The target, a bacterial DUF7734 domain-containing protein, poses a problem of mixed chemistry. Its site combines aromatic rings and serines on strands with loops rich in prolines, charges and exposed backbone groups. A binder has to cover the nonpolar parts while replacing the hydrogen bonds that the polar parts would otherwise make with water.

Target sequence: MNIGKQLEQYTLKNPQEVLLVTIAVDGEEEEISIFKGFSSSLTRSTPYDPDIPIIPETARVIKIDRLASPYHPLNPRYIQENLTLEEMQSLLIN

The starting design is an 86-residue helical minibinder that meets the site mainly through helices 2 and 3.

Starting sequence: SAEEERLRKEIEALRKKIGELLEELKRRASPEILQTMLDVIEFAEEYMAGVSSLKLKVYALQNVVKNLRRLLKMAEAERAAAAQNQ

Folding the sequences together gives this model.
């Protein structure tokens, strides 16, 4: 299961949380929000095809932040900041 | 400005497309998928209320279109599965 699907499943199991994922693609950083199983790019145009993943397989995860829902960009409520992919994957297992 | 007018027209087109997708979902989706549809819309509206950039609002609406299309695919899969169990 790719990382994007794993993170979406986490938010299905934890509907009170939003994940804010920072990735690198082609030398550019992007911010992705994930909430209740759905991913949204906050920083770039999104193709409408639902079969094209928001987080591509080639993306490098820079960090993941766990936030309390709802996500208010001017007043974000962090639960845990700057998780590495490996730290987040440990939460997915447990 | 010309850029601003272009973005406002794009927002209008996106909202029209979203309305069409909502009507399809209302006709086809289970209550569980309809609740997710509402959650997708609410997240986007709350996010857009917190930003002033028209470009960021366009991105948010594009994500809504993508996610509603995903929900429609899920609704069709549920209907197909239900038909097999009858």
């Amino acid at each position: 299961m790719n990382i994007g699907k794993q993170l979406e499943q986490y938010t299905l199991k934890n509907p009170q949380e939003v994940l804010l994922v920072t990735i690198a693609v082609d030398g550019e950083e992007e911010e992705i929000s994930i909430f209740k199983g759905f991913s949204s790019s906050l920083t770039r145009s999104t193709p409408y095809d639902p079969d094209i993943p928001i987080i591509p397989e080639t993306a490098r995860v820079i960090k993941i932040d766990r936030l309390a829902s709802p996500y208010h960009p001017l007043n974000p409520r962090y639960i845990q900041e700057n998780l590495t992919l490996e730290e987040m994957q440990s939460l997915l297992i447990n | 400005s010309a850029e601003e007018e272009r973005l406002r027209k794009e927002i209008e087109a996106l909202r029209k497309k979203i309305g069409e997708l909502l009507e399809e979902l209302k006709r086809r989706a289970s209550p569980e998928i309809l609740q997710t549809m509402l959650d997708v819309i609410e997240f986007a509206e709350e996010y857009m209320a917190g930003v002033s950039s028209l470009k960021l609002k366009v991105y948010a609406l594009q994500n809504v279109v993508k996610n509603l299309r995903r929900l429609l695919k899920m609704a069709e899969a549920e209907r197909a599965a239900a038909a097999q169990n009858q």

All structures and binding outcomes here come from computation, not from measurement. Each variant is made from the best design so far and compared with it.

## Variant 1: binder Arg69 and Arg70

With Arg69 changed to Leu and Arg70 to Phe on helix 3, affinity for the target will probably stay put. Leu69 still touches target Tyr48 but cannot hydrogen-bond to its backbone. Phe70 settles on target Pro50, giving up arginine's salt bridge to Glu8, backbone hydrogen bond to Gly37 and contact with Phe38. New packing from helix 2 may offset these losses. The starting design is kept.

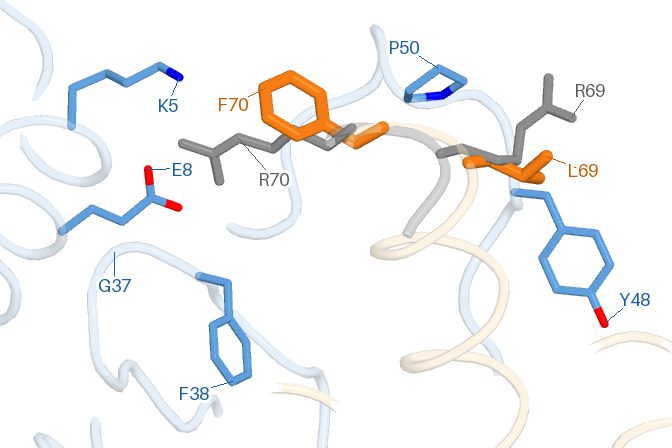
Arg69 to Leu and Arg70 to Phe, with old side chains in gray, new ones in orange, and target residues including Glu8, Phe38, Tyr48 and Pro50 in blue. Dashes in these pictures mark polar contacts in a single prediction; the text goes by what most predictions agree on, which may be fewer bonds.

## Variant 2: binder Tyr59

Predicted affinity for the Tyr59 to Phe variant stays the same. Either ring at this helix 3 position lies against target Thr43, Arg44 and Ser45, so the hydroxyl appears to add little. Tyr59 stays.

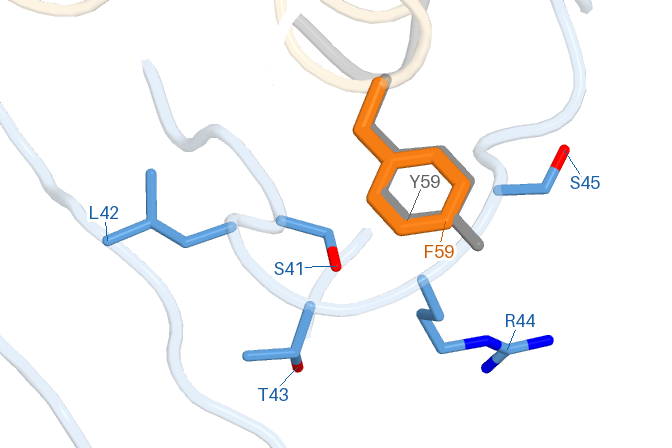
Tyr59 to Phe, beside target Thr43, Arg44 and Ser45.

## Variant 3: binder Asn63

The Asn63 to Ser mutant should bind the target more avidly than the best design so far. From helix 3, serine keeps the contact with target Ser40 and the hydrogen bond to the Ser41 backbone, but loses Thr46 in this model. Elsewhere, binder Phe43 gains target Phe38 and binder Tyr59 gains target Leu42, while some other packing lapses. The helices may sit more comfortably, though the contacts give no clear cause. Ser63 is carried forward.

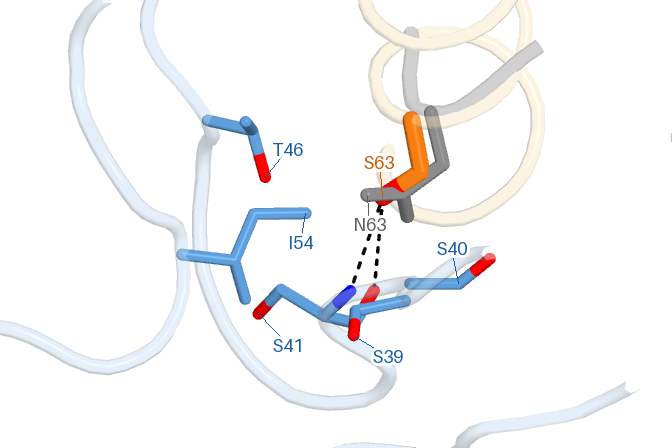
Asn63 to Ser, beside target Ser40, Ser41 and Thr46.

## Variant 4: binder Lys73

On changing Lys73 to Ile, affinity will probably decrease. Isoleucine preserves this helix 3 position's contact with target Pro50 but has no charge to pair with target Asp51. The lost salt bridge is the likely cost, and Lys73 is retained.

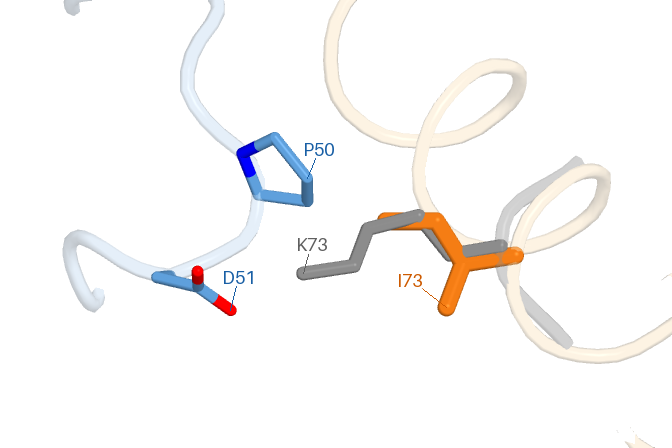
Lys73 to Ile, beside target Pro50 and Asp51.

## Variant 5: binder Phe43 and Arg70

Predicted affinity for the variant combining Phe43 to Tyr and Arg70 to Lys is about unchanged. On helix 2, Tyr43 adds a hydrogen bond to target Ser33 and leaves Phe38. Lys70 rests on target Phe38 and Pro50, without arginine's polar links to Glu8 and Gly37. Gains and losses may cancel, and neither substitution is kept.

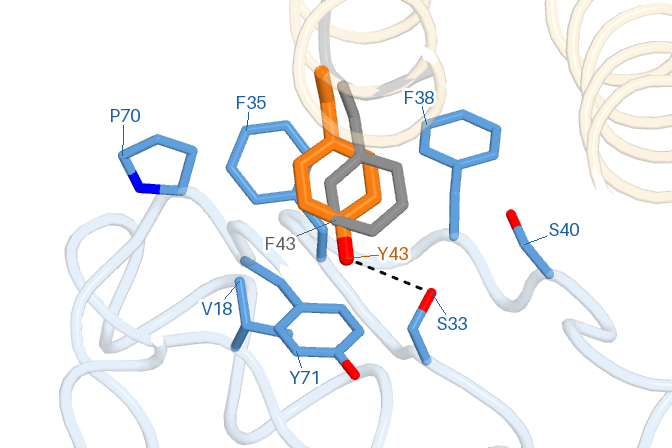
Phe43 to Tyr, among target Val18, Ser33, Phe35 and Tyr71.

## Variant 6: binder Phe43 and Glu46

The mutant with Phe43 to Gln and Glu46 to Ile, both on helix 2, should bind more tightly than the best design so far. Gln43 gives up target Val18, Ser33 and Phe38, keeps Phe35 and Tyr71, and adds Pro70 and a hydrogen bond to the Tyr71 backbone. Ile46 lies against target Pro70 and His72, which glutamate only grazed.

An amide for the backbone and a nonpolar side chain for the rings plausibly suit this target loop, but neither substitution can be credited alone. Both are carried forward.

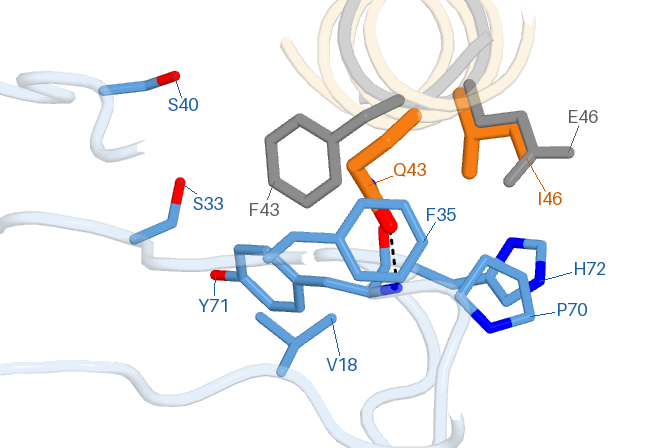
Phe43 to Gln and Glu46 to Ile, near target Phe35, Pro70, Tyr71 and His72.

## Variant 7: binder Lys66

With Lys66 changed to His, affinity will probably hold steady. Lysine stretches from helix 3 along the target loop between Thr46 and Ile54, hydrogen-bonding to the backbone at Pro50 and Ile52. The shorter histidine touches target Pro50 and Ile54 and bonds to the Pro47 backbone instead. The loop seems to accept alternative polar partners. Lys66 stays.

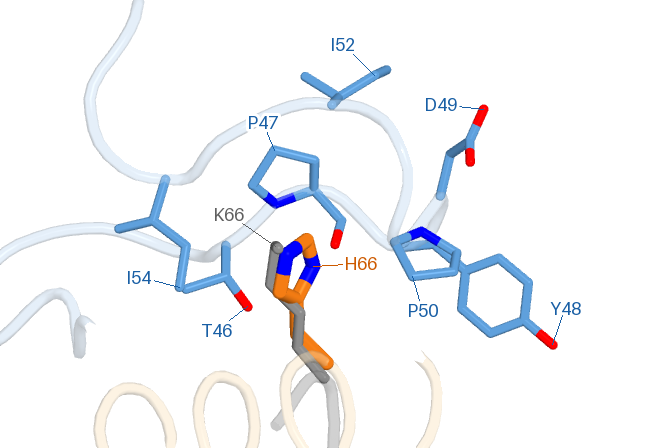
Lys66 to His, with target Pro47, Pro50, Ile52 and Ile54.

## Variant 8: binder Arg69 and Leu71

Predicted affinity for the variant with Arg69 to Asn and Leu71 to Ala goes up. Both shorten side chains on helix 3. Asn69 keeps the hydrogen bond to the target Tyr48 backbone and the contact with Pro50, though it no longer packs against Tyr48. Ala71 largely withdraws from target Phe38, which binder Met37 now reaches. Less bulk may let neighboring side chains settle better, although the separate effects are unresolved. Both substitutions are carried forward.

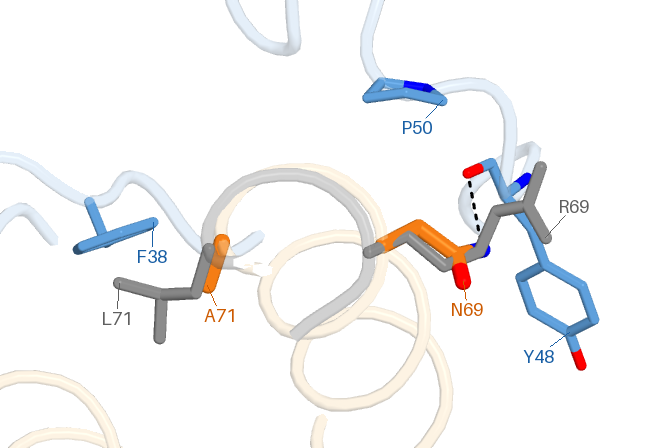
Arg69 to Asn and Leu71 to Ala, near target Phe38, Tyr48 and Pro50.

## Variant 9: binder Tyr59 again

In this newer background, the Tyr59 to Phe mutant should bind just as the best design so far does. Both rings cover the target from Leu42 to Ser45, again suggesting that the hydroxyl is dispensable. The substitution is not kept.

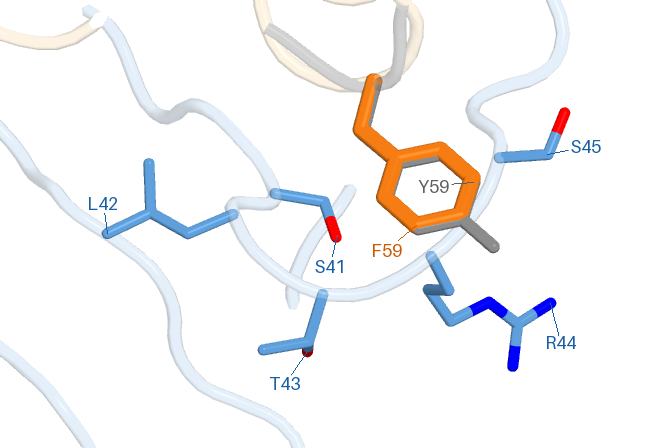
Tyr59 to Phe, alongside target Leu42, Thr43, Arg44 and Ser45.

## Variant 10: binder Gln43 and Tyr47

After changing Gln43 to Tyr and Tyr47 to His on helix 2, affinity will probably fall. Tyr43 gains target Val18 and trades the hydrogen bond to the Tyr71 backbone for one to Ser33. His47 holds target Leu42 and Pro73 but loses Tyr71. A looser hold on target Tyr71 could explain the drop, with either substitution contributing. Both are dropped.

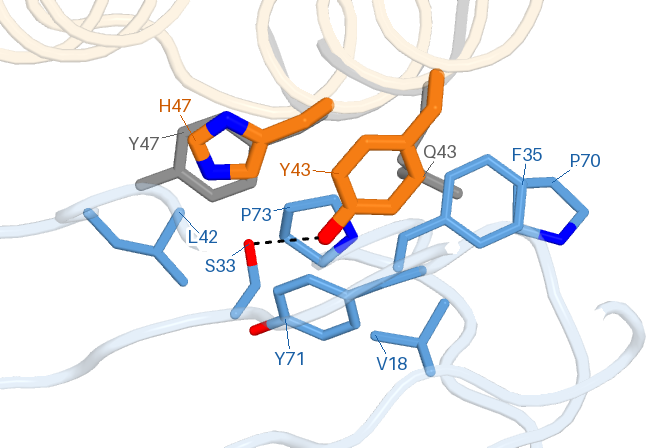
Gln43 to Tyr and Tyr47 to His, among target Ser33, Leu42, Tyr71 and Pro73.

## Variant 11: binder Ala60

Predicted affinity for the Ala60 to Ser variant stays level. Either side chain on helix 3 only skims target Ser41, and the added hydroxyl finds no steady partner on the target. Ala60 remains.

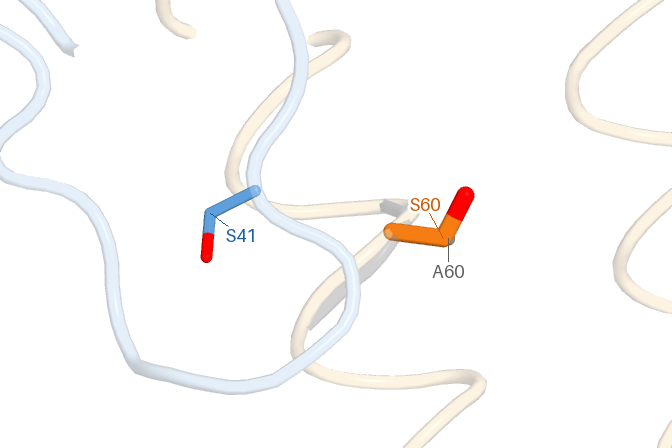
Ala60 to Ser, near target Ser41.

## Variant 12: binder Tyr47 and Ser63

The mutant carrying Tyr47 to Asp and Ser63 to Ala should bind less avidly than the best design so far. Short, charged Asp47 scarcely reaches the largely nonpolar patch of target Leu42, Tyr71 and Pro73 that tyrosine covered, and neighboring binder residues lose target Pro70 and Pro73. Ala63 cannot make the hydrogen bonds that serine now forms with target Thr46 and the Ser41 backbone. Uncovering the patch is a plausible cause, but the serine's loss may also count. Neither substitution is kept.

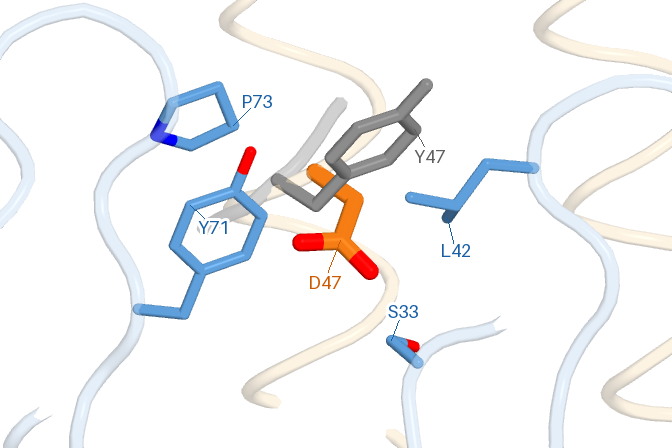
Tyr47 to Asp, facing target Leu42, Tyr71 and Pro73.

## Variant 13: binder Gly50 and Arg70

With Gly50 changed to Tyr and Arg70 to Val, affinity will probably remain where it is. Where glycine hardly met the target, Tyr50 extends from helix 2 across target His72, Pro73 and Leu74, hydrogen-bonding to His72. Val70 keeps target Phe38 and Pro50 but forfeits the polar links to Glu8 and Gry37. A gain at one end could mask a loss at the other, or both could be minor. The design is left as it was.

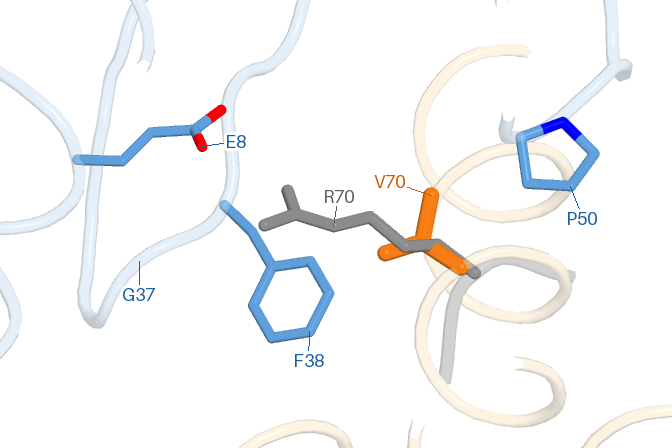
Arg70 to Val, with target Glu8, Gly37, Phe38 and Pro50.

## Variant 14: binder Ser63 and Asn69

Predicted affinity for the variant pairing Ser63 to Gly with Asn69 to Arg stays about the same. Gly63 loses the hydrogen bonds to target Ser41 and Thr46, while Arg69 lies on target Tyr48 and Pro50 without asparagine's backbone bond. These hydrogen bonds therefore seem not to be essential, at least in this combination. Ser63 and Asn69 stay.

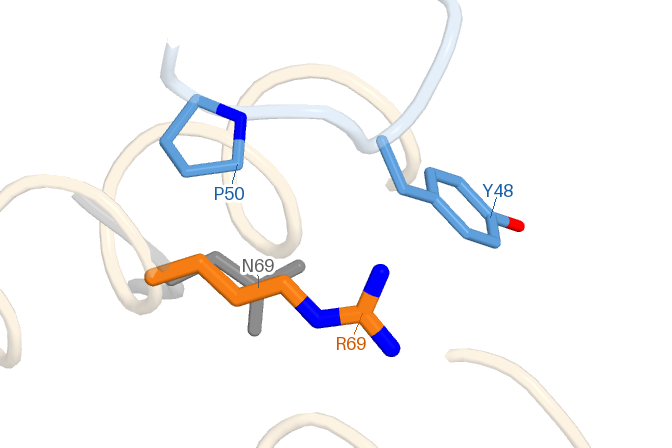
Asn69 to Arg, beside target Tyr48 and Pro50.

## Variant 15: binder Tyr47

The Tyr47 to Trp mutant should bind about as well as the best design so far. Tryptophan covers the same target Leu42, Tyr71 and Pro73. Histidine and aspartate did not span this patch, which suggests that a large aromatic ring suits it. Extra size brings no predicted benefit, so Tyr47 is retained.

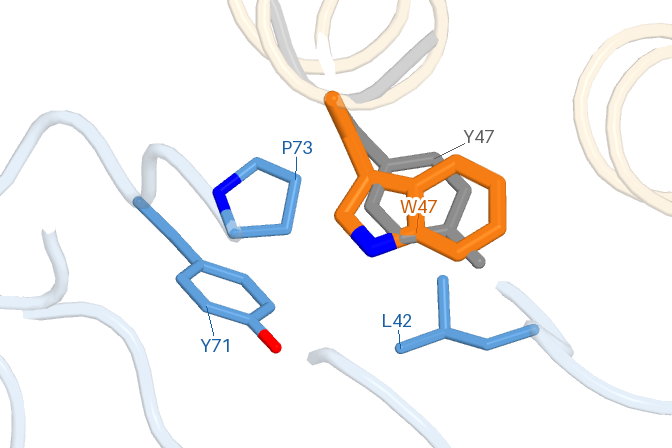
Tyr47 to Trp, facing target Leu42, Tyr71 and Pro73.

## Variant 16: binder Ile46 and Asn69

On changing Ile46 to His and Asn69 to Phe, affinity is unlikely to shift. His46 meets target Pro70 and His72 as isoleucine does. Phe69 replaces the hydrogen bond to target Tyr48 with packing against it, and still touches Pro50. Both positions appear to tolerate different chemistries that maintain contact. Neither substitution is adopted.

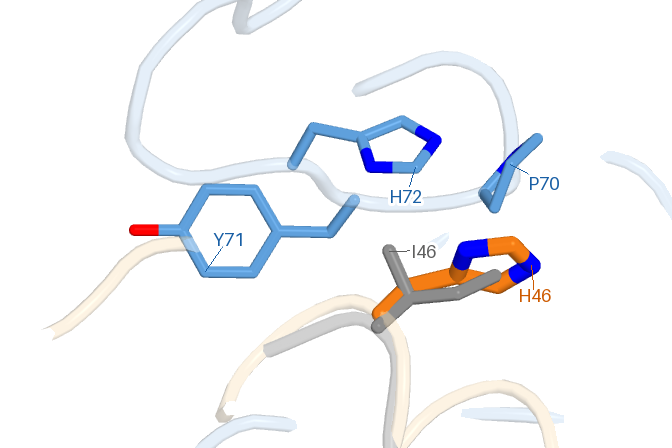
Ile46 to His, near target Pro70, Tyr71 and His72.

## Variant 17: binder Leu56

Predicted affinity for the Leu56 to Ala variant is essentially unchanged. Leucine on helix 3 only brushes target Leu42, and alanine makes no lasting contact, as befits a peripheral position. Leu56 stays.

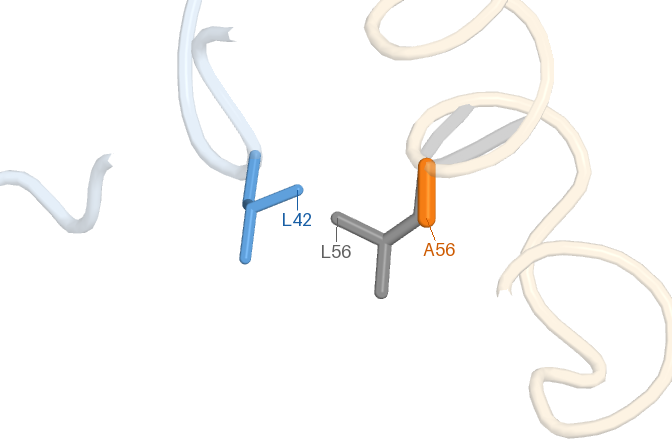
Leu56 to Ala, near target Leu42.

## Variant 18: binder Gln43 and Ser63

The mutant with Gln43 to Ala and Ser63 to His should bind much as the best design so far does. Ala43 retains only target Phe35. His63 keeps the hydrogen bond to the target Ser41 backbone, loses the one to Thr46, and spreads over Ser40, Ser41, Ser45, Thr46 and Ile54. This wider packing may compensate for the missing glutamine. It also argues against small size alone as the reason for serine's earlier advantage. Neither substitution is kept.

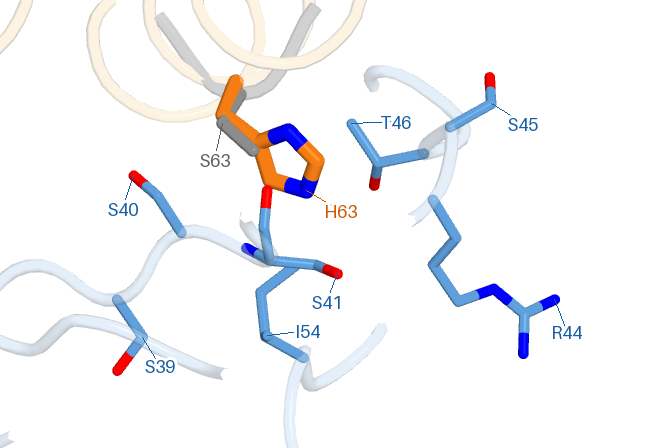
Ser63 to His, among target Ser40, Ser41, Ser45, Thr46 and Ile54.

## The best design and what this target wants

The best design overall is variant 8, which carries Phe43 to Gln, Glu46 to Ile, Asn63 to Ser, Arg69 to Asn and Leu71 to Ala. It is predicted to bind far better than the starting design, and its interface is modelled with confidence.

Final sequence: SAEEERLRKEIEALRKKIGELLEELKRRASPEILQTMLDVIEQAEIYMAGVSSLKLKVYALQSVVKNLNRALKMAEAERAAAAQNQ

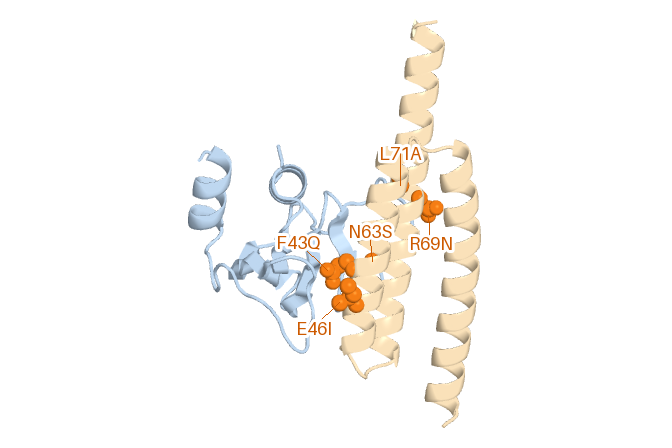
The whole final complex, with the target in pale blue, the binder in pale orange, and side chains that differ from the start as orange spheres.

On helix 2, the predictions favor a large aromatic, Tyr or Trp, at binder position 47 to cover target Leu42, Tyr71 and Pro73. Beside it they favor the pair Gln43 and Ile46, which offers a backbone hydrogen bond and packing to the target loop from Pro70 to His72.

On helix 3, they favor a positive charge at binder position 73, opposite target Asp51, and Ser over Asn at position 63, although Gly and His are tolerated there in combination with other substitutions. Binder Asn69 and Ala71 are favored as a pair. Position 59 takes Tyr or Phe, position 66 takes Lys or His, and position 70 accepts several side chains in paired substitutions despite losing its salt bridge.

The modelled interface also rests on residues that no variant tests. Binder Thr36, Met37, Val40, Asn67 and Met74 surround target Phe38, binder Asp39 pairs with target Lys36, and binder Lys17, Gln62 and Val65 meet target Tyr48.

The predictions disfavor a nonpolar replacement such as Ile for binder Lys73, and combinations that put a smaller polar or acidic residue at position 47. They also give no reason to chase extra contact for its own sake, since wider packing in one place, accompanied by losses in another, leaves predicted affinity where it was.